The target was a galectin from Rhabditida.

Target sequence: MHTLHNPIVPFVEAIREELCVGVRITIKGQIAEHHHHSQDFSIELLSGPNIVFHANFRFDHGSHREHKLVMNSCFNGVWGQEVRYSNPLHHHDHFTIVLEVHESHYTLGVNGFNAGSFNHRVDFRTVQAIGIRGMANIEKVHFEGFNFYDSWDNEHNYGHSGYHGYGTEYYEPPRFSDDHPHRHHFH

Starting nanobody sequence: QVQLVESGGGLVQAGGSLRLSCAASGRTSSILLMGWFRQAPGKERESVAAISVSFDYTHYADSVKGRFTISRDNSKNTVYLQMNSLKPEDTAVYYCAAFGLLPGGGRRGKTYWGQGTQVTVSS

Folding the sequences together gives this model.
């Protein structure tokens, strides 16, 4: 097992093994007060700059002006079709969120209830990292269902890793702004 | 390495139809997602449609929903874009794109692009 304690949000944690069916990532924390720098709360599974699975908890006073859990993907700067659910979280709520990998989909459990699911759009074995950002304080991130934790233990003490190149609020997806499409790569 | 070759572009009257094809060759087993983008003169390139290689997932830009259909022939590693009810604003160079994994290296992805095919819709 591998566990992060009190990581500073936003952060990206490398997933050093391929995901497989039955992997669970448990995230414990508390929704923060609204403030001008963060307007929502997101959990993301990343493949370089691409977002394989995006779970965005939106709040009424936030930038989207709705109270929804919105799931999607983003490849080459292109967001896919949204999948929408009720957002069970409110300001100051303590939470335990469980992201679980199934054969056909991910599930996101919130405080023991299934908050939603997201069908695979690409092979989940391409996932390289988990990113967490926005208006939450994280107490614990716990990883289960992996086999080779030795490299994880050596790096889990970062706690302060920037949300860098993996769907961070400073990351812009690749844009196709030139005439050379075959040159457009991750950055 | 993956190579993409588009075909099927041309000139068509408004209200007409065209079918674009994109054949993938090389390391095609590494491809996860394929799609079509287009770029009109003076505009940024935009997504048109995408299809998952392995899963039941397609996506369309709002401007083409109900008129365009993306499909895939797995046996030929080929993706098609059926374009119906064409409008002059659909005039663009259409590019096939594929997102795949790089060999040997940490599950890193890469996007491969075709050279593009011109579609011109006359009013």
């Amino acid at each position: 097992m591998h566990t992060l304690h009190n990581p500073i949000v936003p952060f990206v944690e490398a997933i050093r093994e391929e995901l497989c069916v039955g992997v669970r990532i448990t995230i414990k924390g508390q929704i923060a007060e609204h403030h001008h720098h963060s307007q929502d709360f997101s959990i993301e599974l990343l493949s370089g700059p691409n977002i394989v699975f995006h779970a965005n908890f939106r709040f009424d006073h936030g930038s989207h002006r709705e109270h929804k859990l919105v799931m999607n993907s983003c490849f080459n700067g292109v967001w896919g079709q949204e999948v929408r659910y009720s957002n069970p979280l409110h300001h100051h709520d303590h939470f335990t969120i469980v992201l679980e990998v199934h054969e056909s989909h991910y599930t996101l459990g919130v405080n023991g209830f299934n908050a939603g699911s997201f069908n695979h759009r690409v092979d989940f074995r391409t996932v390289q990292a988990i990113g967490i950002r926005g208006m939450a304080n994280i107490e614990k991130v716990h990883f289960e269902g992996f086999n080779f934790y030795d490299s994880w233990d050596n790096e889990h003490n970062y706690g302060h890793s920037g949300y860098h190149g993996y769907g961070t609020e400073y990351y812009e997806p690749p844009r196709f702004s030139d005439d050379h499409p075959h040159r457009h790569h991750f950055h | 390495q993956v190579q993409l070759v588009e075909s099927g572009g041309g000139l068509v009257q408004a209200g007409g139809s065209l079918r674009l094809s994109c054949a993938a060759s090389g390391r095609t087993s590494s491809i996860l997602l394929m799609g079509w983008f287009r770029q009109a003169p003076g505009k940024e390139r935009e997504s048109v449609a995408a299809i998952s290689v392995s899963f039941d997932y397609t996506h369309y830009a709002d401007s083409v929903k109900g008129r365009f259909t993306i499909s895939r022939d797995n046996s030929k590693n080929t993706v098609y874009l059926q374009m119906n009810s064409l409008k002059p604003e659909d005039t663009a160079v259409y590019y096939c794109a594929a997102f795949g994994l790089l060999p040997g290296g940490g599950r890193r992805g890469k996007t491969y692009w075709g050279q593009g095919t011109q579609v011109t819709v006359s009013s």

All structures and binding outcomes were computed predictions, and none was measured experimentally.

## Trial 1

In the sequentially numbered nanobody, the mutations were leucine 32 to arginine (CDR1), serine 52 to glycine and tyrosine 57 to asparagine (both CDR2). Leu32 had touched target Val122 and Thr126, while Ser52 and Tyr57 had hydrogen-bonded to the target backbone at Arg121 and Gln81, respectively. The predicted interaction suffered greatly. No reliable pose emerged, possibly because both bonding side chains were replaced.

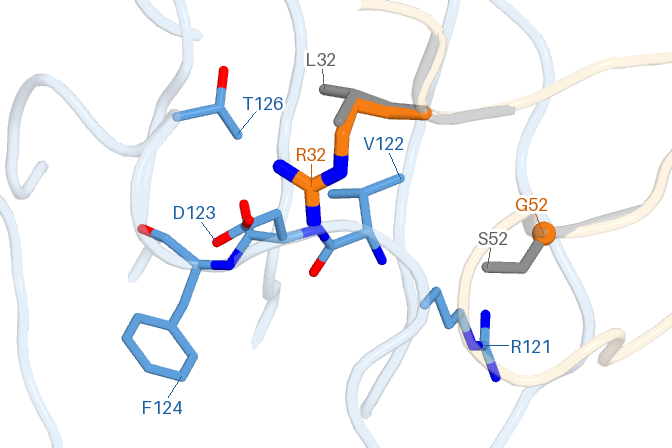
Leucine 32 to arginine and serine 52 to glycine overlaid on the earlier pose (old gray, new orange), near target Arg121 and Val122 (blue). These views use one predicted model apiece and draw its polar contacts as dashes; a bond that most other predictions lack is treated as absent in the text.

## Trial 2

Phenylalanine 55 was mutated to tyrosine in CDR2, with leucine 101 to phenylalanine and glycine 109 to valine in CDR3. Phe55 had covered the target's His120–Asp123 loop, Leu101 had touched target Thr126, and Gly109 had lacked stable contacts. Modelled binding appeared enhanced, making this the best design so far. The pose shifted, Tyr55 and Phe101 kept those partners, and Val109 reached Thr126, plausibly adding nonpolar packing.

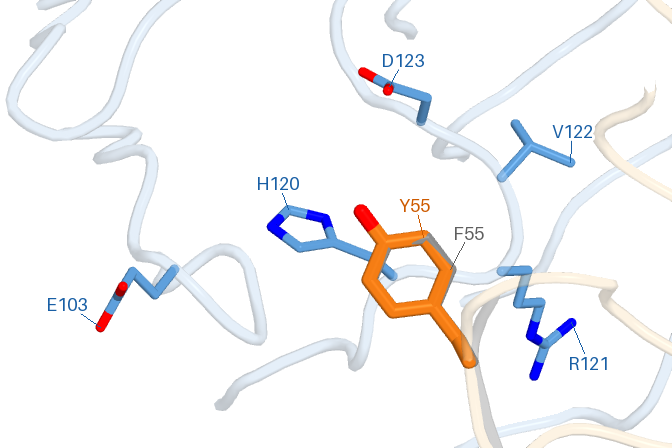
Phenylalanine 55 to tyrosine, near target His120–Asp123.

## Trial 3

The mutations were tyrosine 57 to tryptophan and, in CDR3, phenylalanine 99 to glutamate and arginine 108 to serine. Tyr57 had contacted target Gln81 and Arg121, Phe99 target Asn50 and Phe75, and Arg108 target Thr168. Predicted affinity decreased sharply. No dependable pose remained; a charge beside Phe75 may have been costly.

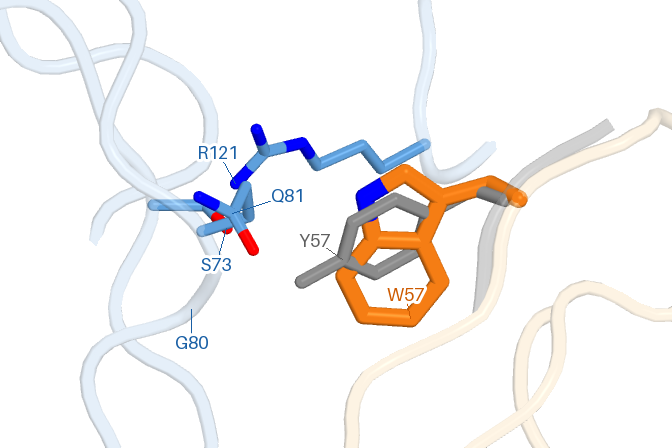
Tyrosine 57 to tryptophan overlaid on the earlier pose, near target Gln81 and Arg121.

## Trial 4

Tyrosine 57 to tryptophan was paired with phenylalanine 99 to tyrosine, altering the same contacts around target Arg121 and Phe75. The computed interaction suffered. Tyr99 gained hydrogen bonds to target Ser47, but Trp57 lost the bond to target Gln81, which perhaps mattered more.

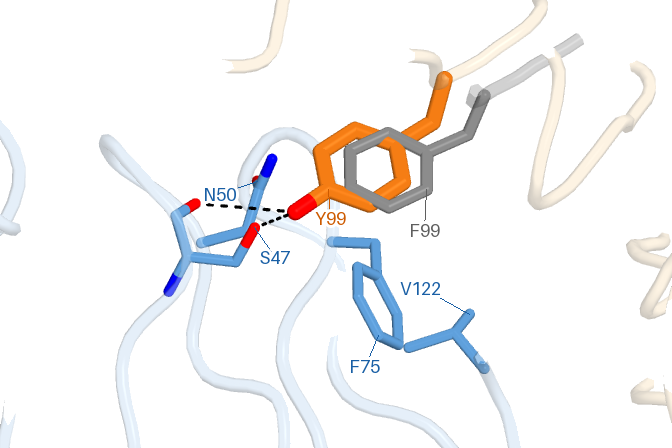
Phenylalanine 99 to tyrosine, near target Ser47, Asn50 and Phe75.

## Trial 5

Serine 52 to tyrosine and arginine 108 to tyrosine replaced residues contacting target Arg121 and Thr168, respectively. Modelled binding appeared greatly diminished. The binder could not be placed reliably, possibly because a ring did not fit where serine had met the target backbone.

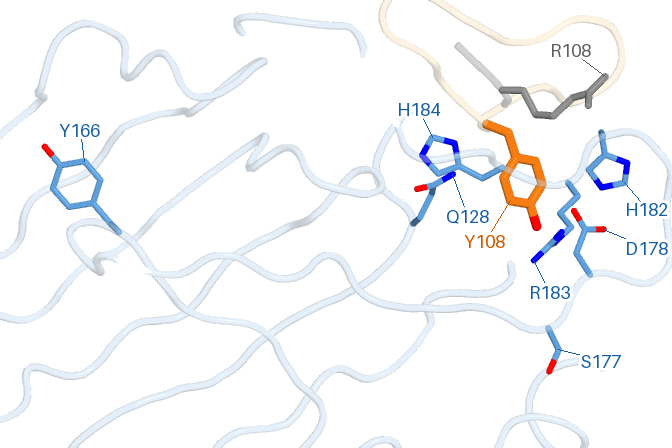
Arginine 108 to tyrosine, near target Gln128 and Tyr166.

## Trial 6

The mutations were histidine 59 to glutamine (CDR2) and arginine 107 to phenylalanine (CDR3). His59 had contacted target Trp79 and Gly80; Arg107 had hydrogen-bonded to the target backbone at Ile15, Glu17 and Val127. Predicted affinity increased, and both mutations were kept. In a shifted pose, Gln59 made only marginal contact, while Phe107 lay against target Thr126, Gln128 and Phe176. Aromatic packing may have offset the lost bonds.

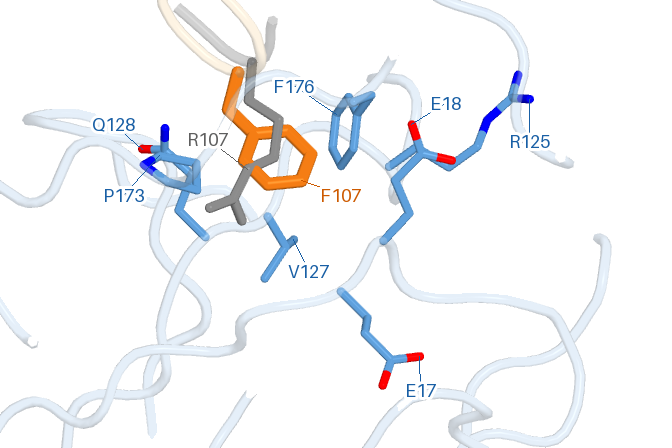
Arginine 107 to phenylalanine in the new pose, near target Gln128 and Phe176.

## Trial 7

Arginine 27 to leucine (CDR1) accompanied glycine 106 to asparagine (CDR3). Arg27 had lacked a stable partner, and Gly106 had grazed target Phe176. The predicted interaction was essentially unaffected, and neither mutation was kept. Both positions remained peripheral, with Asn106 just brushing target Glu172.

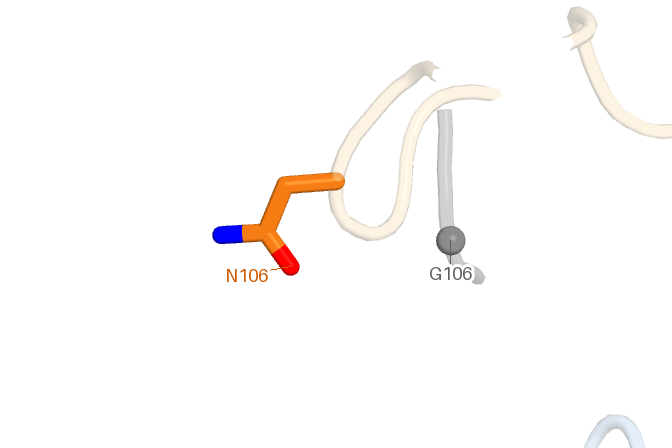
Glycine 106 to asparagine, with no target residue close enough to draw.

## Trial 8

Tyrosine 55 to phenylalanine, phenylalanine 101 to leucine and phenylalanine 107 to arginine reverted residues touching the target's His120–Asp123 loop, Thr126, Gln128 and Phe176. Modelled binding appeared about the same, and the reversions were dropped. Phe55 still covered the loop, Leu101 grazed Thr126, and Arg107 bonded to target Ile15 and Gln128. Only Gln59 and Val109 distinguished this binder from the start, suggesting that one or both supported the earlier gains.

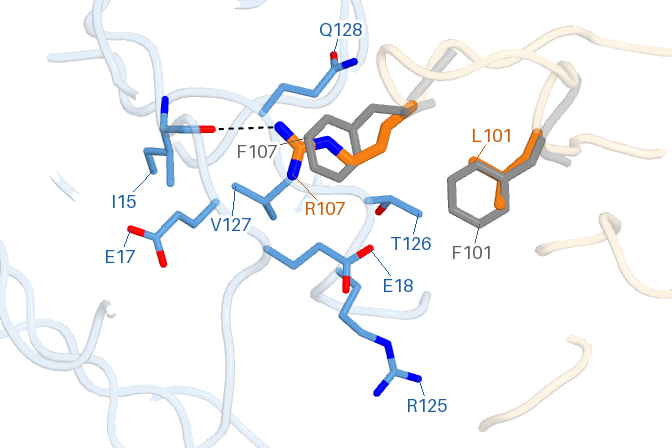
Phenylalanine 107 to arginine and phenylalanine 101 to leucine, near target Ile15, Thr126 and Gln128.

## Trial 9

The mutations were tyrosine 57 to tryptophan, glycine 104 to glutamine (CDR3) and arginine 108 to lysine. Tyr57 had hydrogen-bonded to target Gln81 and Arg121, Gly104 had brushed target Arg175, and Arg108 had formed a salt bridge with target Glu172. Predicted affinity decreased greatly. Trp57 still touched Arg121, but those hydrogen bonds and the salt bridge disappeared, a likely cause.

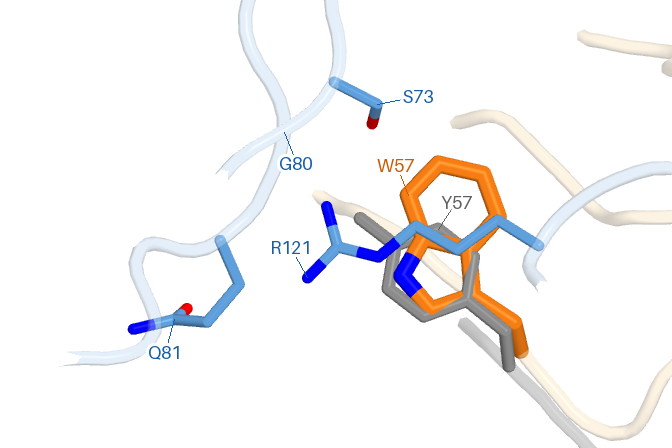
Tyrosine 57 to tryptophan, near target Gln81 and Arg121.

## Trial 10

Leucine 32 to lysine, tyrosine 55 to phenylalanine and phenylalanine 99 to leucine altered contacts with target Val122, its surrounding loop and Phe75, respectively. The computed interaction suffered badly. The pose shifted, Lys32 formed a salt bridge with target Asp123, and framework Phe37 left target Val78, while Leu99 lacked the Phe75 contact. The charge pair apparently could not replace the nonpolar packing.

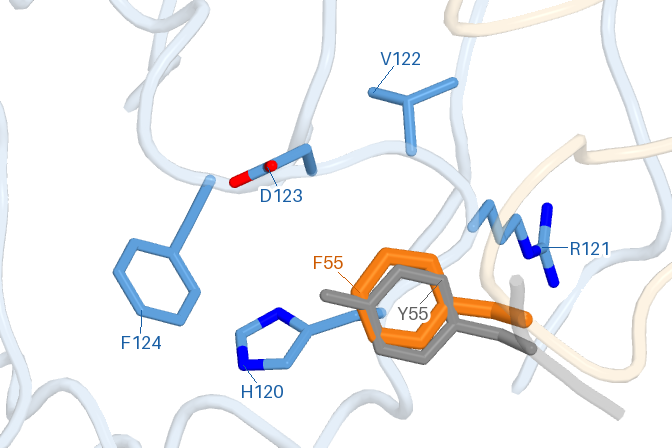
Tyrosine 55 to phenylalanine, near target His120–Phe124.

## Trial 11

The mutations were tyrosine 57 to serine, phenylalanine 101 to tyrosine and threonine 111 to aspartate (CDR3). Tyr57 had bridged target Gln81 and Arg121, Phe101 had touched target Thr126, and Thr111 had grazed target Asn76. Modelled binding appeared much diminished. No credible pose emerged; serine was probably too short to substitute for tyrosine.

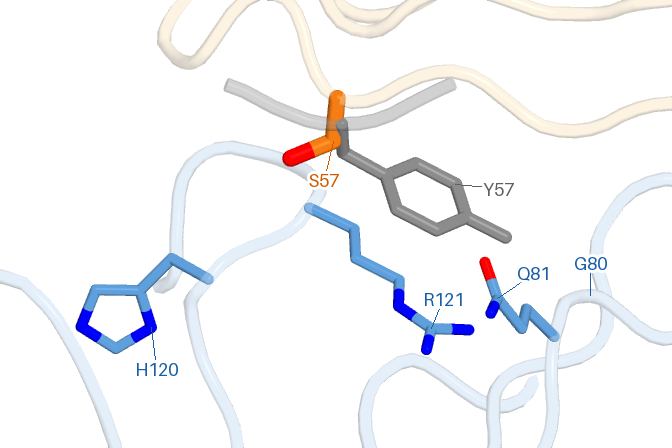
Tyrosine 57 to serine overlaid on the earlier pose, near target Gln81 and Arg121.

## Trial 12

Tyrosine 57 to phenylalanine and phenylalanine 101 to alanine changed the same partners of target Gln81, Arg121 and Thr126. Predicted affinity decreased steeply. In a shifted pose, Phe57 touched Arg121 without hydrogen bonding, and Ala101 had no stable contact. This suggested a role for the tyrosine hydroxyl, although its removal was not tested alone.

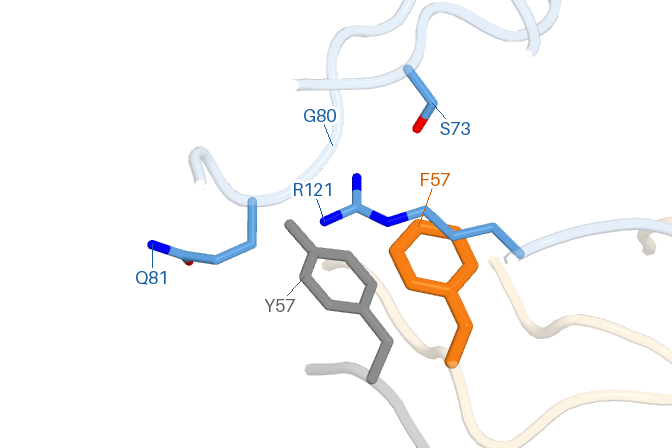
Tyrosine 57 to phenylalanine, near target Gln81 and Arg121.

## Trial 13

The mutations were leucine 32 to tyrosine, tyrosine 57 to glutamine and leucine 102 to phenylalanine (CDR3). Leu32 had touched target Val122, Tyr57 target Gln81 and Arg121, and Leu102 nothing consistently. The predicted interaction suffered severely. The pose was unresolved, perhaps through crowding at position 32 or loss of the Tyr57 ring.

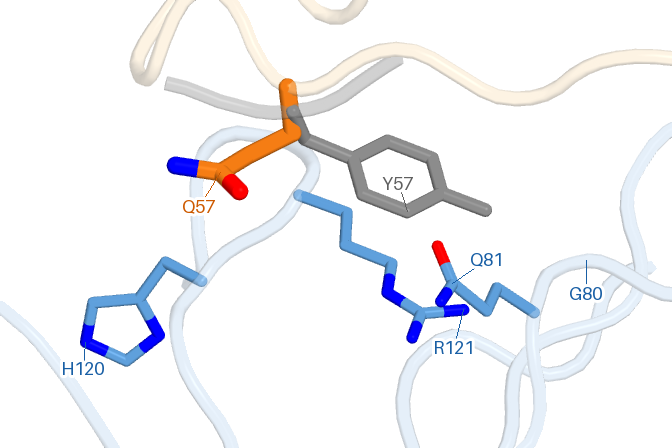
Tyrosine 57 to glutamine overlaid on the earlier pose, near target Gln81 and Arg121.

## Trial 14

Tyrosine 55 to serine accompanied threonine 58 to glutamine (CDR2) and glycine 104 to asparagine. Only Tyr55 had made substantial contact, across target His120–Asp123. Modelled binding appeared greatly diminished. The pose shifted and Ser55 bonded to the target backbone at His120 and Arg121, apparently a poor substitute for a broad ring.

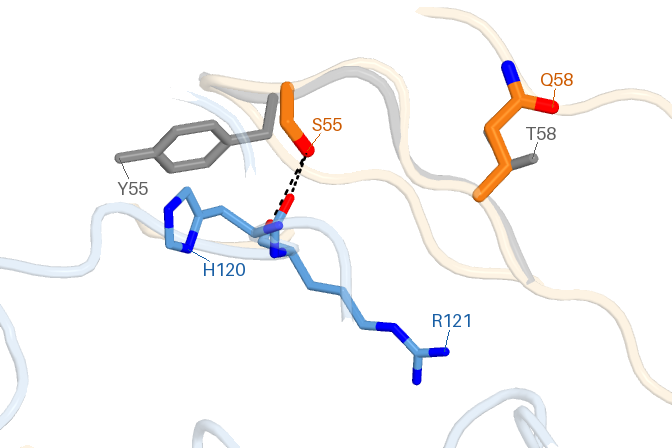
Tyrosine 55 to serine and threonine 58 to glutamine in the new pose, near target His120 and Arg121.

## Trial 15

Tyrosine 57 to glutamine was combined with proline 103 to tyrosine and glycine 104 to phenylalanine. Tyr57 had bonded to target Gln81 and Arg121; the CDR3 pair had made little contact. Predicted affinity decreased sharply. No reliable pose remained, possibly reflecting the missing tyrosine or a reshaped CDR3.

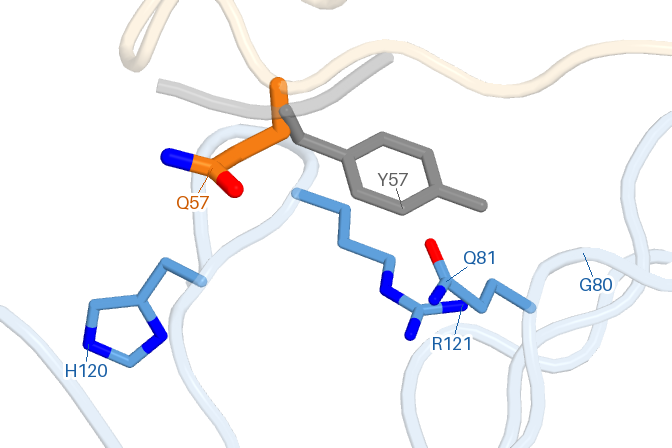
Tyrosine 57 to glutamine overlaid on the earlier pose, near target Gly80, Gln81 and Arg121.

## Trial 16

Tyrosine 55 to leucine and tyrosine 57 to glutamine replaced two rings touching target Arg121. The computed interaction suffered heavily. The binder's placement became uncertain, consistent with these rings anchoring CDR2.

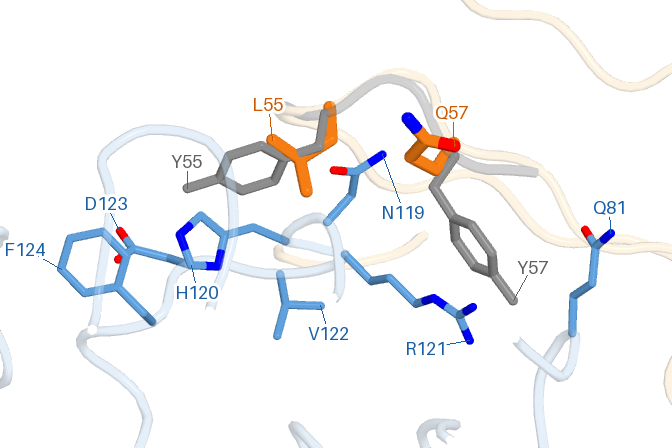
Tyrosine 55 to leucine and tyrosine 57 to glutamine overlaid on the earlier pose, near target Gln81 and Arg121.

## Trial 17

The mutations were leucine 32 to tyrosine, tyrosine 55 to phenylalanine and glutamine 59 to histidine. Leu32 and Tyr55 had both touched target Val122, while Gln59 had skimmed target Val78–Gln81. Modelled binding appeared far weaker, with no dependable pose. Because Phe55 and His59 had been accommodated earlier, bulky Tyr32 was the likeliest cause.

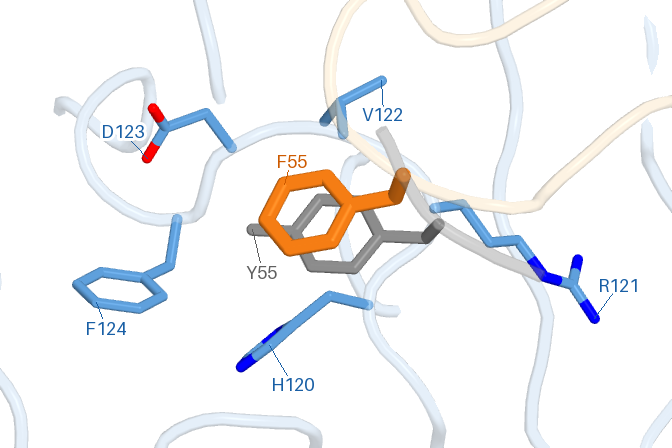
Tyrosine 55 to phenylalanine, near target His120–Phe124.

## Trial 18

The mutations were phenylalanine 99 to leucine, phenylalanine 101 to leucine and arginine 108 to histidine. Phe99 had contacted target Asn50 and Phe75, Phe101 target Thr126, and Arg108 target Glu172. Predicted affinity increased, and all three were kept. The pose shifted, Leu99 rested against Phe75, Leu101 grazed Thr126, and His108 brushed target Gln128. These sparser contacts did not explain the gain.

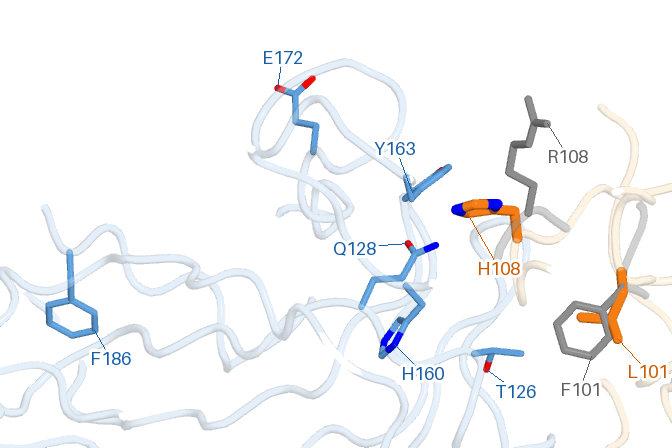
Arginine 108 to histidine and phenylalanine 101 to leucine, near target Thr126, Gln128 and Glu172.

## Final design

The best design came from trial 18: QVQLVESGGGLVQAGGSLRLSCAASGRTSSILLMGWFRQAPGKERESVAAISVSYDYTQYADSVKGRFTISRDNSKNTVYLQMNSLKPEDTAVYYCAALGLLPGGGFHVKTYWGQGTQVTVSS

It carried Tyr55, Gln59, Leu99, Phe107, His108 and Val109, and its confidently modelled interface ranked far above the starting one.

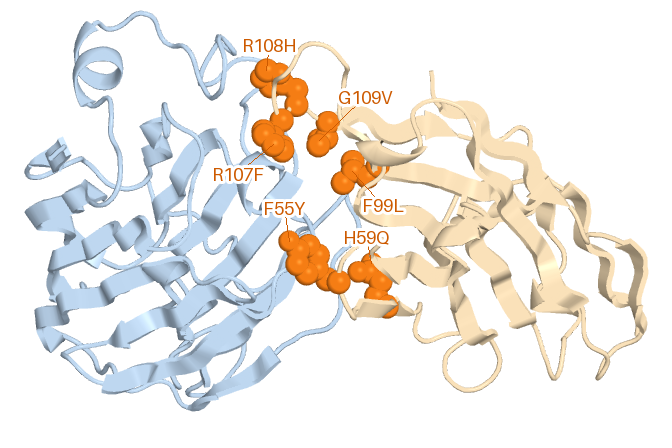
The final complex, with the target pale blue, the binder pale orange and mutated side chains as orange spheres.

The predictions favored a CDR2 anchored around target Arg121: a small hydrogen-bonding Ser52, an aromatic ring at position 55, and Tyr57 bonded to target Gln81 and Arg121. They also favored nonpolar packing, with binder Leu32 against target Val122, Leu33 and Leu99 against target Phe75, Phe37 against target Val78, and Phe107 and Val109 against target Thr126. Phenylalanine was also tolerated at binder position 99, and arginine at 107.

Although no mutation was tested alone, the predictions argued against replacing binder Tyr57 or Ser52, removing the ring at 55, or placing charged or aromatic residues at 32. New hydrogen bonds or salt bridges did not rescue variants that disturbed these positions.